# Antibody Fv mutations against a putative zinc ribbon domain-containing protein

Target sequence: MMKICIACGMPMSQAADFPDGDESKDYCVYCARPDGMMQSYPEKLEGTVAFLMRTQGFDEKAAREVAVRTLAQLPAWKAVRSE

Starting Fv, with VH and VL each numbered sequentially: VH: EVQLVESGGGLVQPGGSLRLSCAASGFTIRLDFMNWVRQAPGKGLEWVGEIYFDLGKDTTHYAESVKGRFTISRDDSKNSLYLQMNSLKTEDTAVYYCARDTFDRGNAESPSGGFDPWGQGTTVTVSS VL: DIVMTQTPLSLSVTPGQPASISCKSSQSLLESKGINYLNWVLQKPGQSPQRLIYEASKRLSGVPDRFSGSGSGTDFTLKISRVEAEDVGVYYCMQSLGIFTFGQGTKLEIK

Predicted structure:
């Protein structure tokens, strides 16, 4: 079946969805750095804020509030894991 | 090399339909925000709509001037973008470009957008 | 929608002389990290548009350094320090903060 990105919740159904096509990863290309490692929480938070502003028309304050709440529900960003 | 090539333009009567295609090479179209932009003869650029993949589905947005009449779709197996245009009006006469949004949702350091590349354009003429 | 207003709509310039194009947005394009979501696009005669400047002031690779962008928030400027024949075309500002919108364009011609 398909994997779900632990960092953003994206279904990964094609090799192109994985960093460098590496299907052993549990995070997607959007959550990877150029070197293939998973982004830090601050990096992912800022990217998510920008994405929400771009796609949902939120102002930055609203986008950040939604981003924090959304990311907190994902496996990669639970308070214990982000440490 | 990254490249976009549009096709499918032509002459059509008001009320008719036409389907434009945009073939992409050098990148995976599914991973990007893809856009249609048009330019009426002697006029400026007008954004038509976008499609992007998010959370297992495609999301589309359209300019108010085309909403309900135009549909953007993507065929990942052909790495191609489409614009289905229905109920065409004379004011839809334009050169239609496909364009890749450079917004990189995977790069927190430079999340800004813009269009690069653009295709060469395909001409749609709506005339009786 | 964010309205983009360009001035002038037309320029006629002697080769070697400077040119300046203004773009104003109906709301701020400045994001809290200091990024302005403003692009400058050139459409040369008979060609597709091509992006010149992103984030208000950053030139794309291959764009001559005689092109410079400046400004922040709602007021932006594109300057060409010394206009050449190859610079002829229509220049558009375009915002990428929300649903994309373009200025009306500024046609640059050579005298």
């Amino acid at each position: 079946m398909m994997k779900i990105c632990i960092a953003c919740g994206m279904p990964m159904s094609q090799a192109a969805d994985f960093p460098d096509g590496d299907e052993s990863k549990d995070y997607c290309v959007y959550c990877a750095r150029p070197d293939g490692m998973m982004q830090s929480y601050p990096e992912k938070l800022e990217g998510t804020v920008a994405f929400l502003m771009r796609t949902q028309g939120f102002d930055e304050k609203a986008a950040r509030e939604v981003a924090v709440r959304t990311l907190a529900q994902l496996p990669a960003w639970k308070a214990v894991r982000s440490e | 090399e990254v490249q976009l090539v549009e096709s499918g333009g032509g002459l059509v009567q008001p009320g008719g339909s036409l389907r434009l295609s945009c073939a992409a090479s050098g990148f995976t179209i599914r991973l990007d925000f893809m856009n249609w932009v048009r330019q009426a003869p002697g006029k400026g650029l007008e954004w038509v709509g976008e499609i992007y993949f998010d959370l297992g589905k495609d999301t589309t947005h359209y300019a108010e001037s085309v909403k309900g009449r135009f549909t953007i779709s993507r065929d990942d197996s052909k790495n191609s973008l489409y614009l289905q245009m229905n109920s065409l009006k004379t004011e839809d006469t334009a050169v239609y470009y496909c364009a890749r949004d450079t917004f990189d949702r995977g790069n927190a350091e430079s999340p800004s957008g813009g269009f690069d590349p653009w295709g060469q354009g395909t001409t749609v003429t709506v005339s009786s | 929608d964010i309205v983009m207003t360009q001035t002038p709509l037309s320029l006629s310039v002697t080769p070697g002389q400077p040119a300046s194009i203004s773009c104003k947005s109906s709301q701020s394009l400045l994001e809290s990290k200091g990024i302005n979501y403003l692009n400058w696009v050139l459409q040369k005669p008979g060609q597709s548009p091509q992006r010149l400047i992103y984030e208000a002031s950053k030139r794309l690779s291959g764009v001559p350094d005689r092109f410079s962008g400046s400004g922040s928030g709602t007021d932006f400027t594109l300057k060409i320090s010394r206009v050449e024949a190859e610079d002829v075309g229509v220049y558009y500002c375009m915002q990428s903060l929300g649903i994309f919108t373009f200025g009306q364009g500024t046609k640059l011609e050579i005298k």

All structures and binding effects described here are computed predictions, not laboratory measurements.

## VH R30F

VH R30, in CDR-H1, forms a salt bridge with target D17. True or false: compared with the starting design, R30F changes binding very little.

Result: False; predicted binding deteriorates sharply, and the starting design remains the incumbent. The mutant cannot be placed reliably on the target. Phenylalanine has no charge to pair with D17, which probably explains the loss.

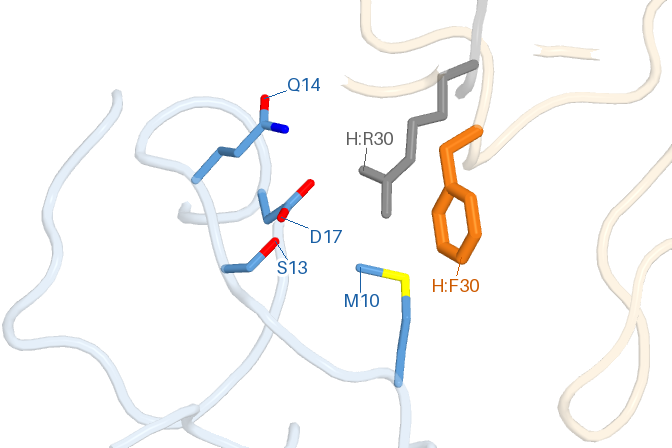
VH R30F, with the old side chain gray, the new one orange, and target M10, S13, Q14 and D17 blue. These views use one predicted model apiece and draw its polar contacts as dashes; the text counts only contacts that most of the models share.

## VH F33Q + VL F100D

VH F33 (CDR-H1) rests against target F51, R54 and T55, and VL F100 (CDR-L3) also meets R54. Does this pair do anything to binding at all?

Result: Yes, it weakens predicted binding. No dependable bound structure emerges. Stripping two aromatic rings from around target R54 may cost more than a new negative charge can repay.

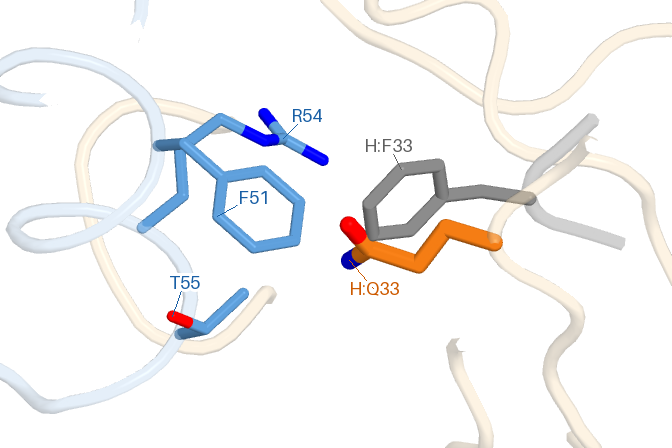
VH F33Q beside target F51, R54 and T55.

## VH D54F + VH R105M

VH D54 (CDR-H2) contacts target F51, while VH R105 (CDR-H3) lies against target Y30 and F51. Would you keep this mutant or drop it?

Result: Drop it; modelled binding suffers. Its position on the target is uncertain, and either mutation could be responsible.

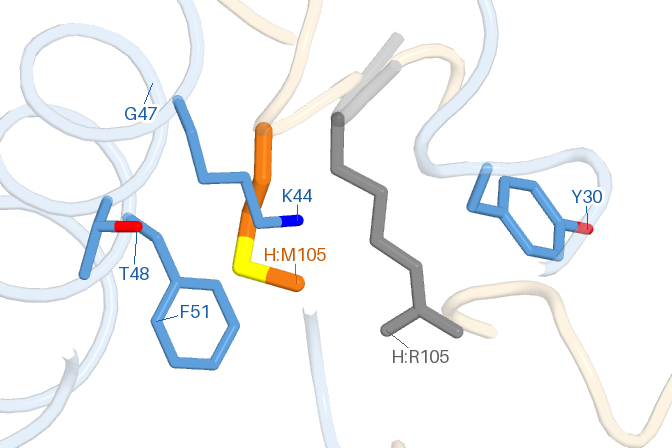
VH R105M near target Y30, G47 and F51.

## VL G98T + VL F100P

In CDR-L3, VL G98 has no consistent target contact, and VL F100 leans on target R54. True or false: these mutations leave binding much the same.

Result: False; predicted binding improves, making this mutant the incumbent. VL P100 still meets target R54, and VL T98 grazes target M53 and R54. VL L97 gains packing against target M53, and VL S32 a hydrogen bond to target R64. Replacing glycine and adding proline may stiffen the loop in a useful shape. There are apparent costs: VL K33 loses its salt bridge to target E46, which now lies near the similarly charged VL E31.

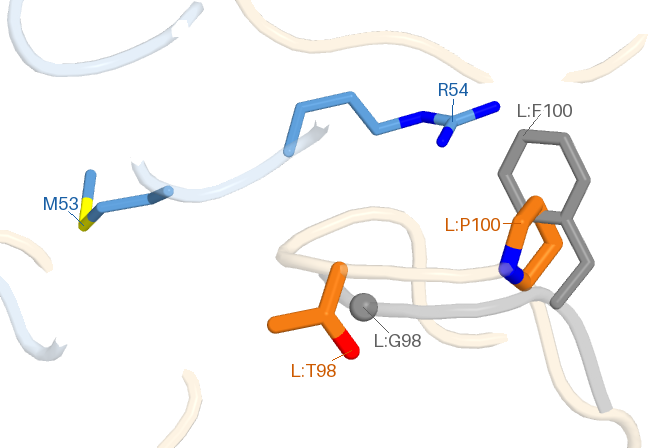
VL G98T + VL F100P beside target M53 and R54.

## VH Y52V + VH G56L

In CDR-H2, VH Y52 covers target F51 and T55, and VH G56 brushes target P11. Do these mutations affect binding?

Result: Yes, they greatly weaken it in the prediction, leaving no trustworthy pose. Valine may be too short to replace the ring, or leucine may crowd the loop.

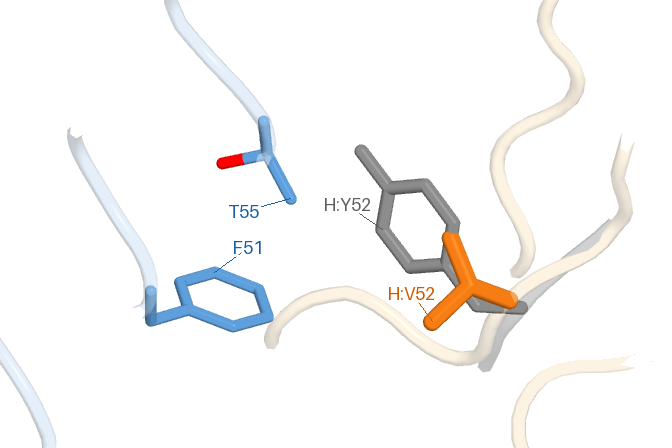
VH Y52V laid onto the incumbent's pose, with target F51 and T55.

## VH D54M

VH D54 sits against the ring of target F51. Would you keep a methionine here or drop it?

Result: Drop it; computed binding suffers badly. Methionine still contacts F51. VH Y52 and H61 gain hydrogen bonds to target Q56 and the T55 backbone, respectively, and VH F53 meets target P11, while VL S32 loses its bond to target R64. These contacts do not explain so large a loss.

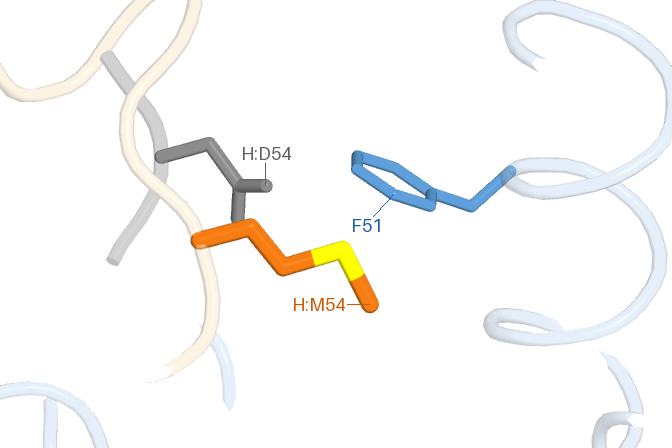
VH D54M beside target F51.

## VH R105S + VL Y37F

VH R105 hydrogen-bonds to target Y30 and lies along both Y30 and F51. VL Y37 (CDR-L1) just reaches target A50. True or false: this pair makes little difference to binding.

Result: False; predicted binding deteriorates. VH S105 contacts target G47 and F51 but not Y30, and VL F37 has no steady partner. VH L55 gains contact with target G9, perhaps too little to offset losing Y30.

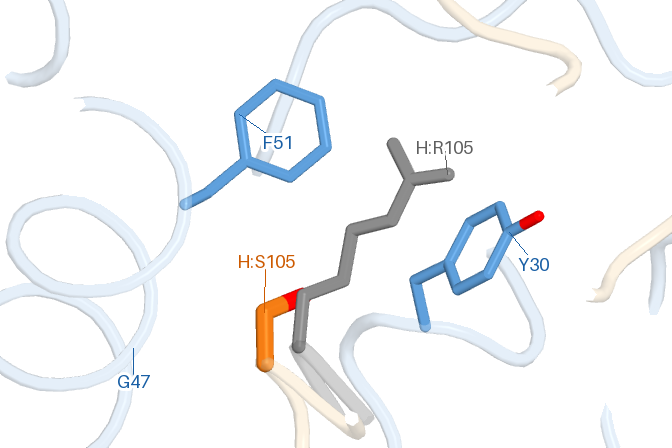
VH R105S with target Y30, G47 and F51.

## VL K33F

VL K33, in CDR-L1, rests on target E46. Does phenylalanine here change binding at all?

Result: Yes, it weakens modelled binding. The ring still meets E46, and VH R30 gains a hydrogen bond to target S13. Even without a salt bridge, lysine's positive charge probably suits this acidic neighborhood better.

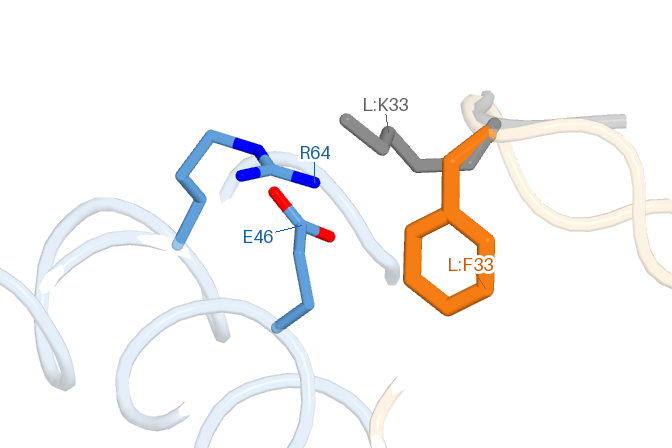
VL K33F near target E46 and R64.

## VH D54V + VH L55K

VH D54 touches target F51, and its neighbor VH L55 skims the target loop from C8 to P11. Is this mutant one to keep or drop?

Result: Drop it; predicted binding falls steeply. VH V54 retains the F51 contact, while VH K55 grazes only P11. As with D54M, losing aspartate may matter, though the lysine could also contribute.

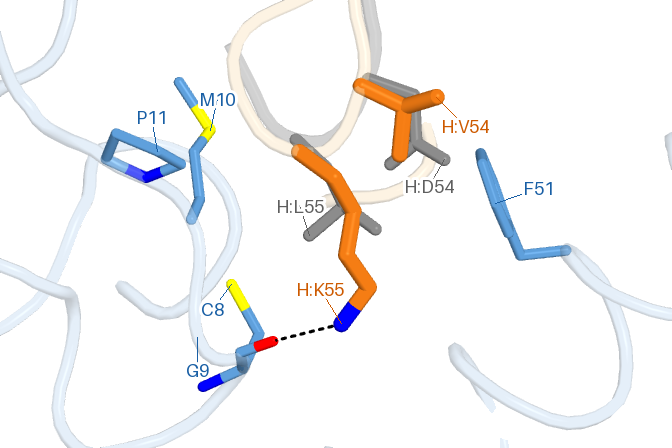
VH D54V + VH L55K with target C8 to P11 and F51.

## VH F33V + VL S32N

VH F33 lies against target F51, R54 and T55. VL S32 (CDR-L1) hydrogen-bonds to target E60 and R64. True or false: binding hardly shifts with these mutations.

Result: False; computed binding deteriorates. VH V33 scarcely reaches F51 and R54, and VH D54 loses its F51 contact. VL N32 keeps a bond to E60 but loses the backbone bond and R64. VH E109 also approaches the like-charged target E43. Together, these changes seem to outweigh new hydrogen bonds from VH Y52 and H61.

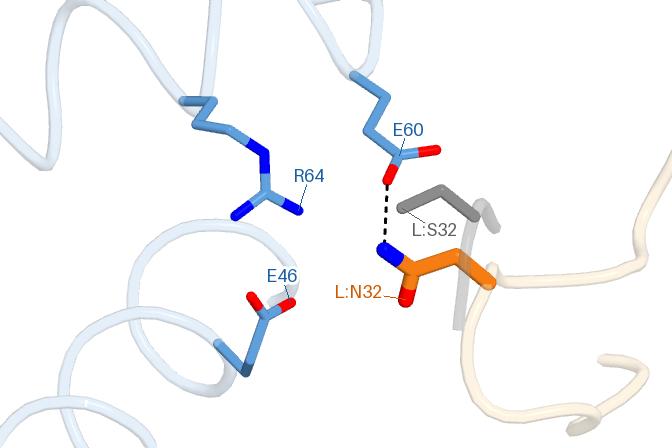
VL S32N with target E46, E60 and R64.

## VH R105G + VL L60A

VH R105 engages target Y30 and F51, whereas VL L60 (CDR-L2) has no regular target contact. Does this pair do anything to binding?

Result: Yes, it severely weakens predicted binding, and the bound arrangement is unclear. Removing the arginine side chain is the likelier cause, since it lies in the interface.

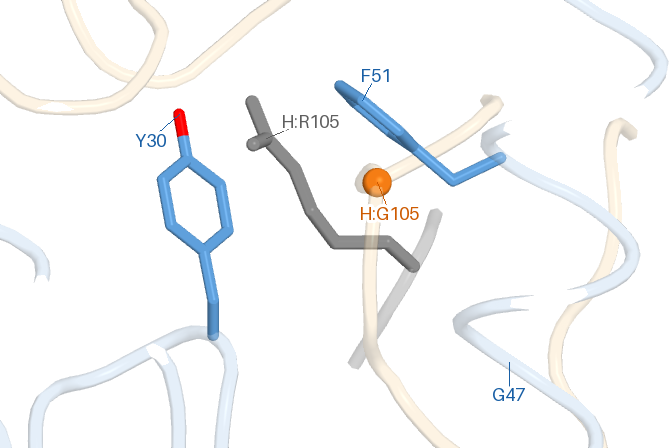
VH R105G with target Y30, G47 and F51.

## VH R105V + VL L97D

VH R105 spans target Y30 and F51. VL L97 (CDR-L3) presses on target M53 and shares a backbone hydrogen bond with target R54. Would you keep this mutant?

Result: Drop it; modelled binding suffers greatly, with no reliable placement. Valine lacks arginine's reach and aspartate is a poor partner for methionine, so both may hurt.

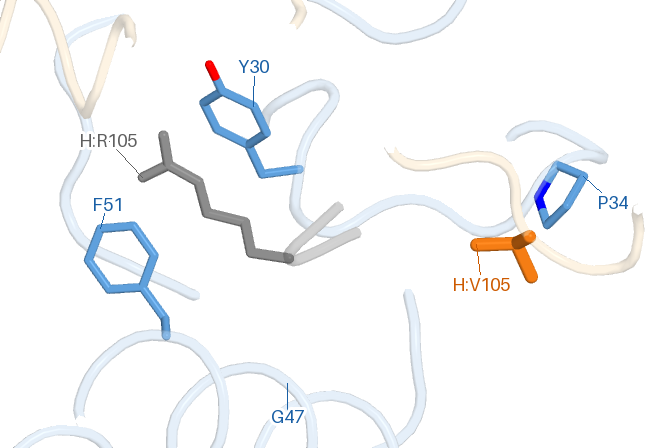
VH R105V laid onto the incumbent's pose, with target Y30, P34, G47 and F51.

## VH L31V + VH R105F

VH L31 (CDR-H1) touches target V29 and bonds through its backbone to target Y30. VH R105 also bonds to Y30 and contacts target F51. True or false: this pair changes binding very little.

Result: False; predicted binding declines. VH V31 preserves the backbone bond and meets V29 and Y30. VH F105 lies against target Y30, G47 and F51, but its packing may not replace arginine's charge and hydrogen bond.

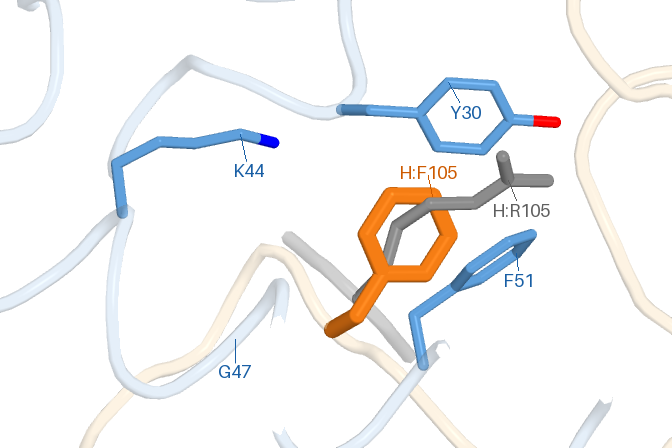
VH R105F with target Y30, K44, G47 and F51.

## VH D54Y + VH A108G

VH D54 meets target F51, and VH A108 (CDR-H3) sits against target E43. Do these mutations alter binding?

Result: Yes, they weaken it in the model. VH Y54 maintains contact with F51, but VH G108 only brushes target A32, Q39 and E43. The missing aspartate or a looser CDR-H3 could be responsible.

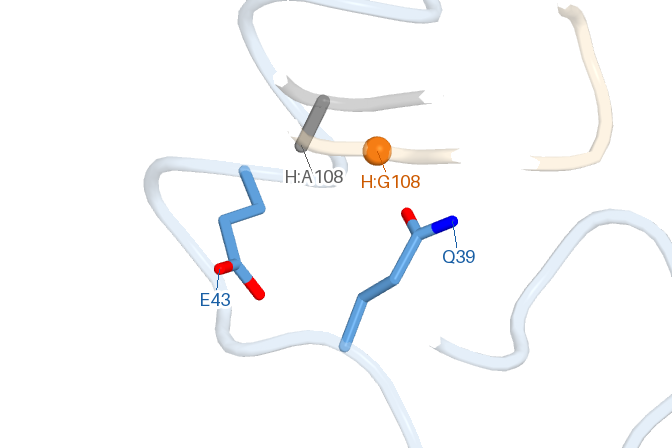
VH A108G near target Q39 and E43.

## VH D54F + VL Y37F

VH D54 adjoins target F51, and VL Y37 lightly touches target A50. Would you keep or drop the mutant with phenylalanine at both?

Result: Drop it; binding is predicted to be far weaker. There is no dependable pose to explain why, although the loss matches other mutants lacking VH D54.

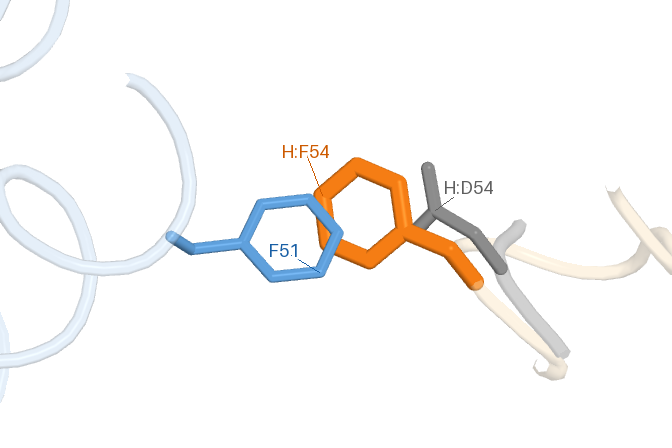
VH D54F laid onto the incumbent's pose, beside target F51.

## VL K33Y + VL Y37F

VL K33 contacts target E46, and VL Y37 grazes target A50. True or false: this mutant binds much like the incumbent.

Result: False; computed binding deteriorates sharply. Both new residues keep the old contacts. Losing the positive charge near E46 may hurt again, but the contacts do not account for the size of the drop.

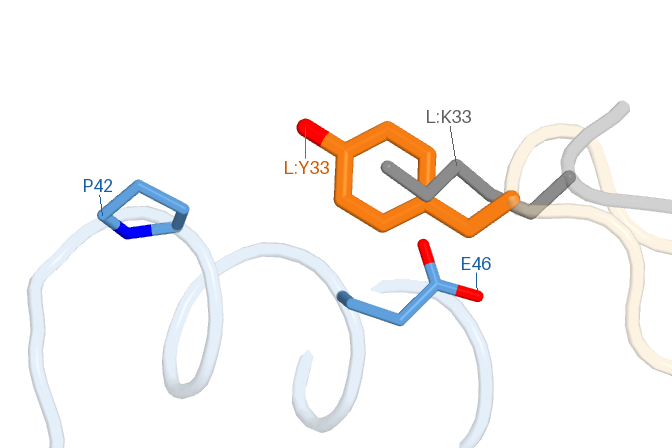
VL K33Y near target P42 and E46.

## VH E50D + VH F53N

In CDR-H2, VH E50 forms a salt bridge with target R54, and VH F53 rests on target M10. Does this pair affect binding at all?

Result: Yes, it strengthens predicted binding, and the mutant becomes the incumbent. In this model VH D50 has no steady target contact, and VH N53 only skims target M10 and Y30. The contacts do not explain the gain, and neither mutation can be credited alone.

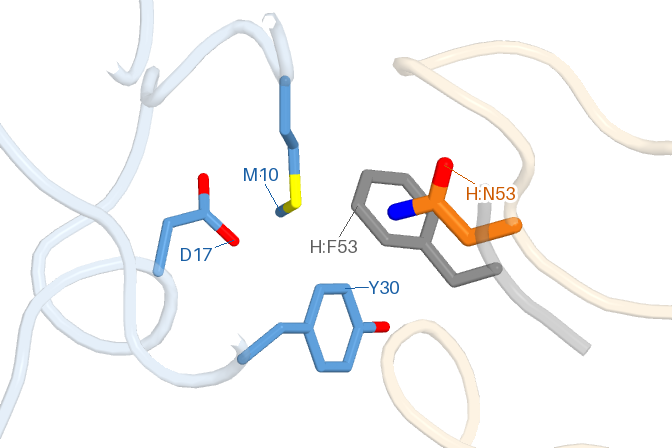
VH F53N near target M10, D17 and Y30.

## VL E31T

VL E31, in CDR-L1, lies against target E60 and close to target E46. Would you keep a threonine here or drop it?

Result: Keep it; predicted binding improves, giving a new incumbent. VL T31 makes only glancing contact with target M53 and E60, and VH L31 loses a contact with target A16. The benefit probably comes from relieving repulsion between negative charges.

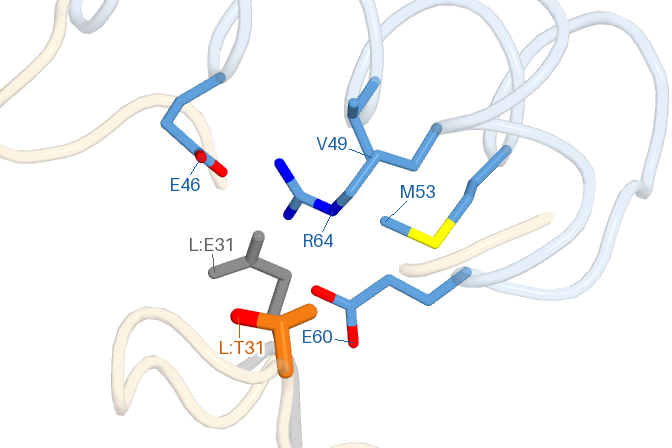
VL E31T with target E46, M53, E60 and R64.

## VH E50D + VH F53N + VL E31T + VL G98T + VL F100P

The best design carries these five mutations and is predicted to bind far better than the starting Fv.

Final sequence: VH: EVQLVESGGGLVQPGGSLRLSCAASGFTIRLDFMNWVRQAPGKGLEWVGDIYNDLGKDTTHYAESVKGRFTISRDDSKNSLYLQMNSLKTEDTAVYYCARDTFDRGNAESPSGGFDPWGQGTTVTVSS VL: DIVMTQTPLSLSVTPGQPASISCKSSQSLLTSKGINYLNWVLQKPGQSPQRLIYEASKRLSGVPDRFSGSGSGTDFTLKISRVEAEDVGVYYCMQSLTIPTFGQGTKLEIK

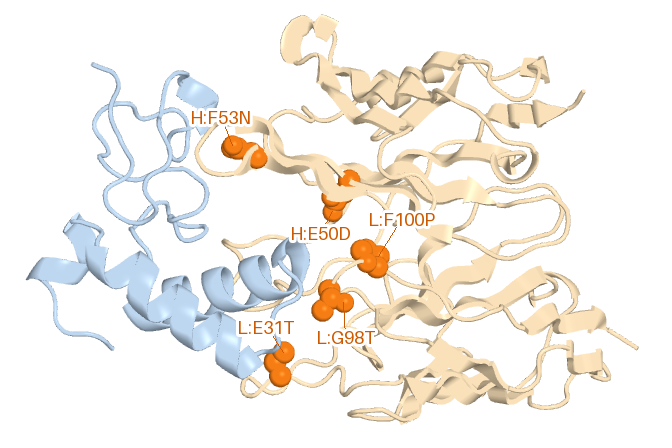
The final complex, with the target pale blue, the binder pale orange and side chains that differ from the start as orange spheres.

## What this target wants from a binder

The modelled interface centers on the target helix bearing F51, R54 and T55. The predictions favor aromatic side chains against it, supplied by VH F33, Y52 and F103. In the final model, acidic VH D50 and D101 both form salt bridges with target R54, although the D50 bridge is absent when that mutation first appears. VL P100 flanks R54, and hydrophobic VL L97 covers target M53.

Around this core, the predictions favor matching charges: arginine at VH 30 for target D17, lysine at VL 33 near target E46, and neutral threonine at VL 31 near target E60. Serine at VL 32 supplies hydrogen bonds to target E60 and R64.

They also favor retaining VH D54 and R105 beside target F51. Every mutant replacing either fares worse, although R105 is never changed alone. The changes they disfavor are shrinking the core aromatics, placing negative charge beside the target's glutamates, and trading charged interface residues for hydrophobic ones, even where the replacement still packs against the target.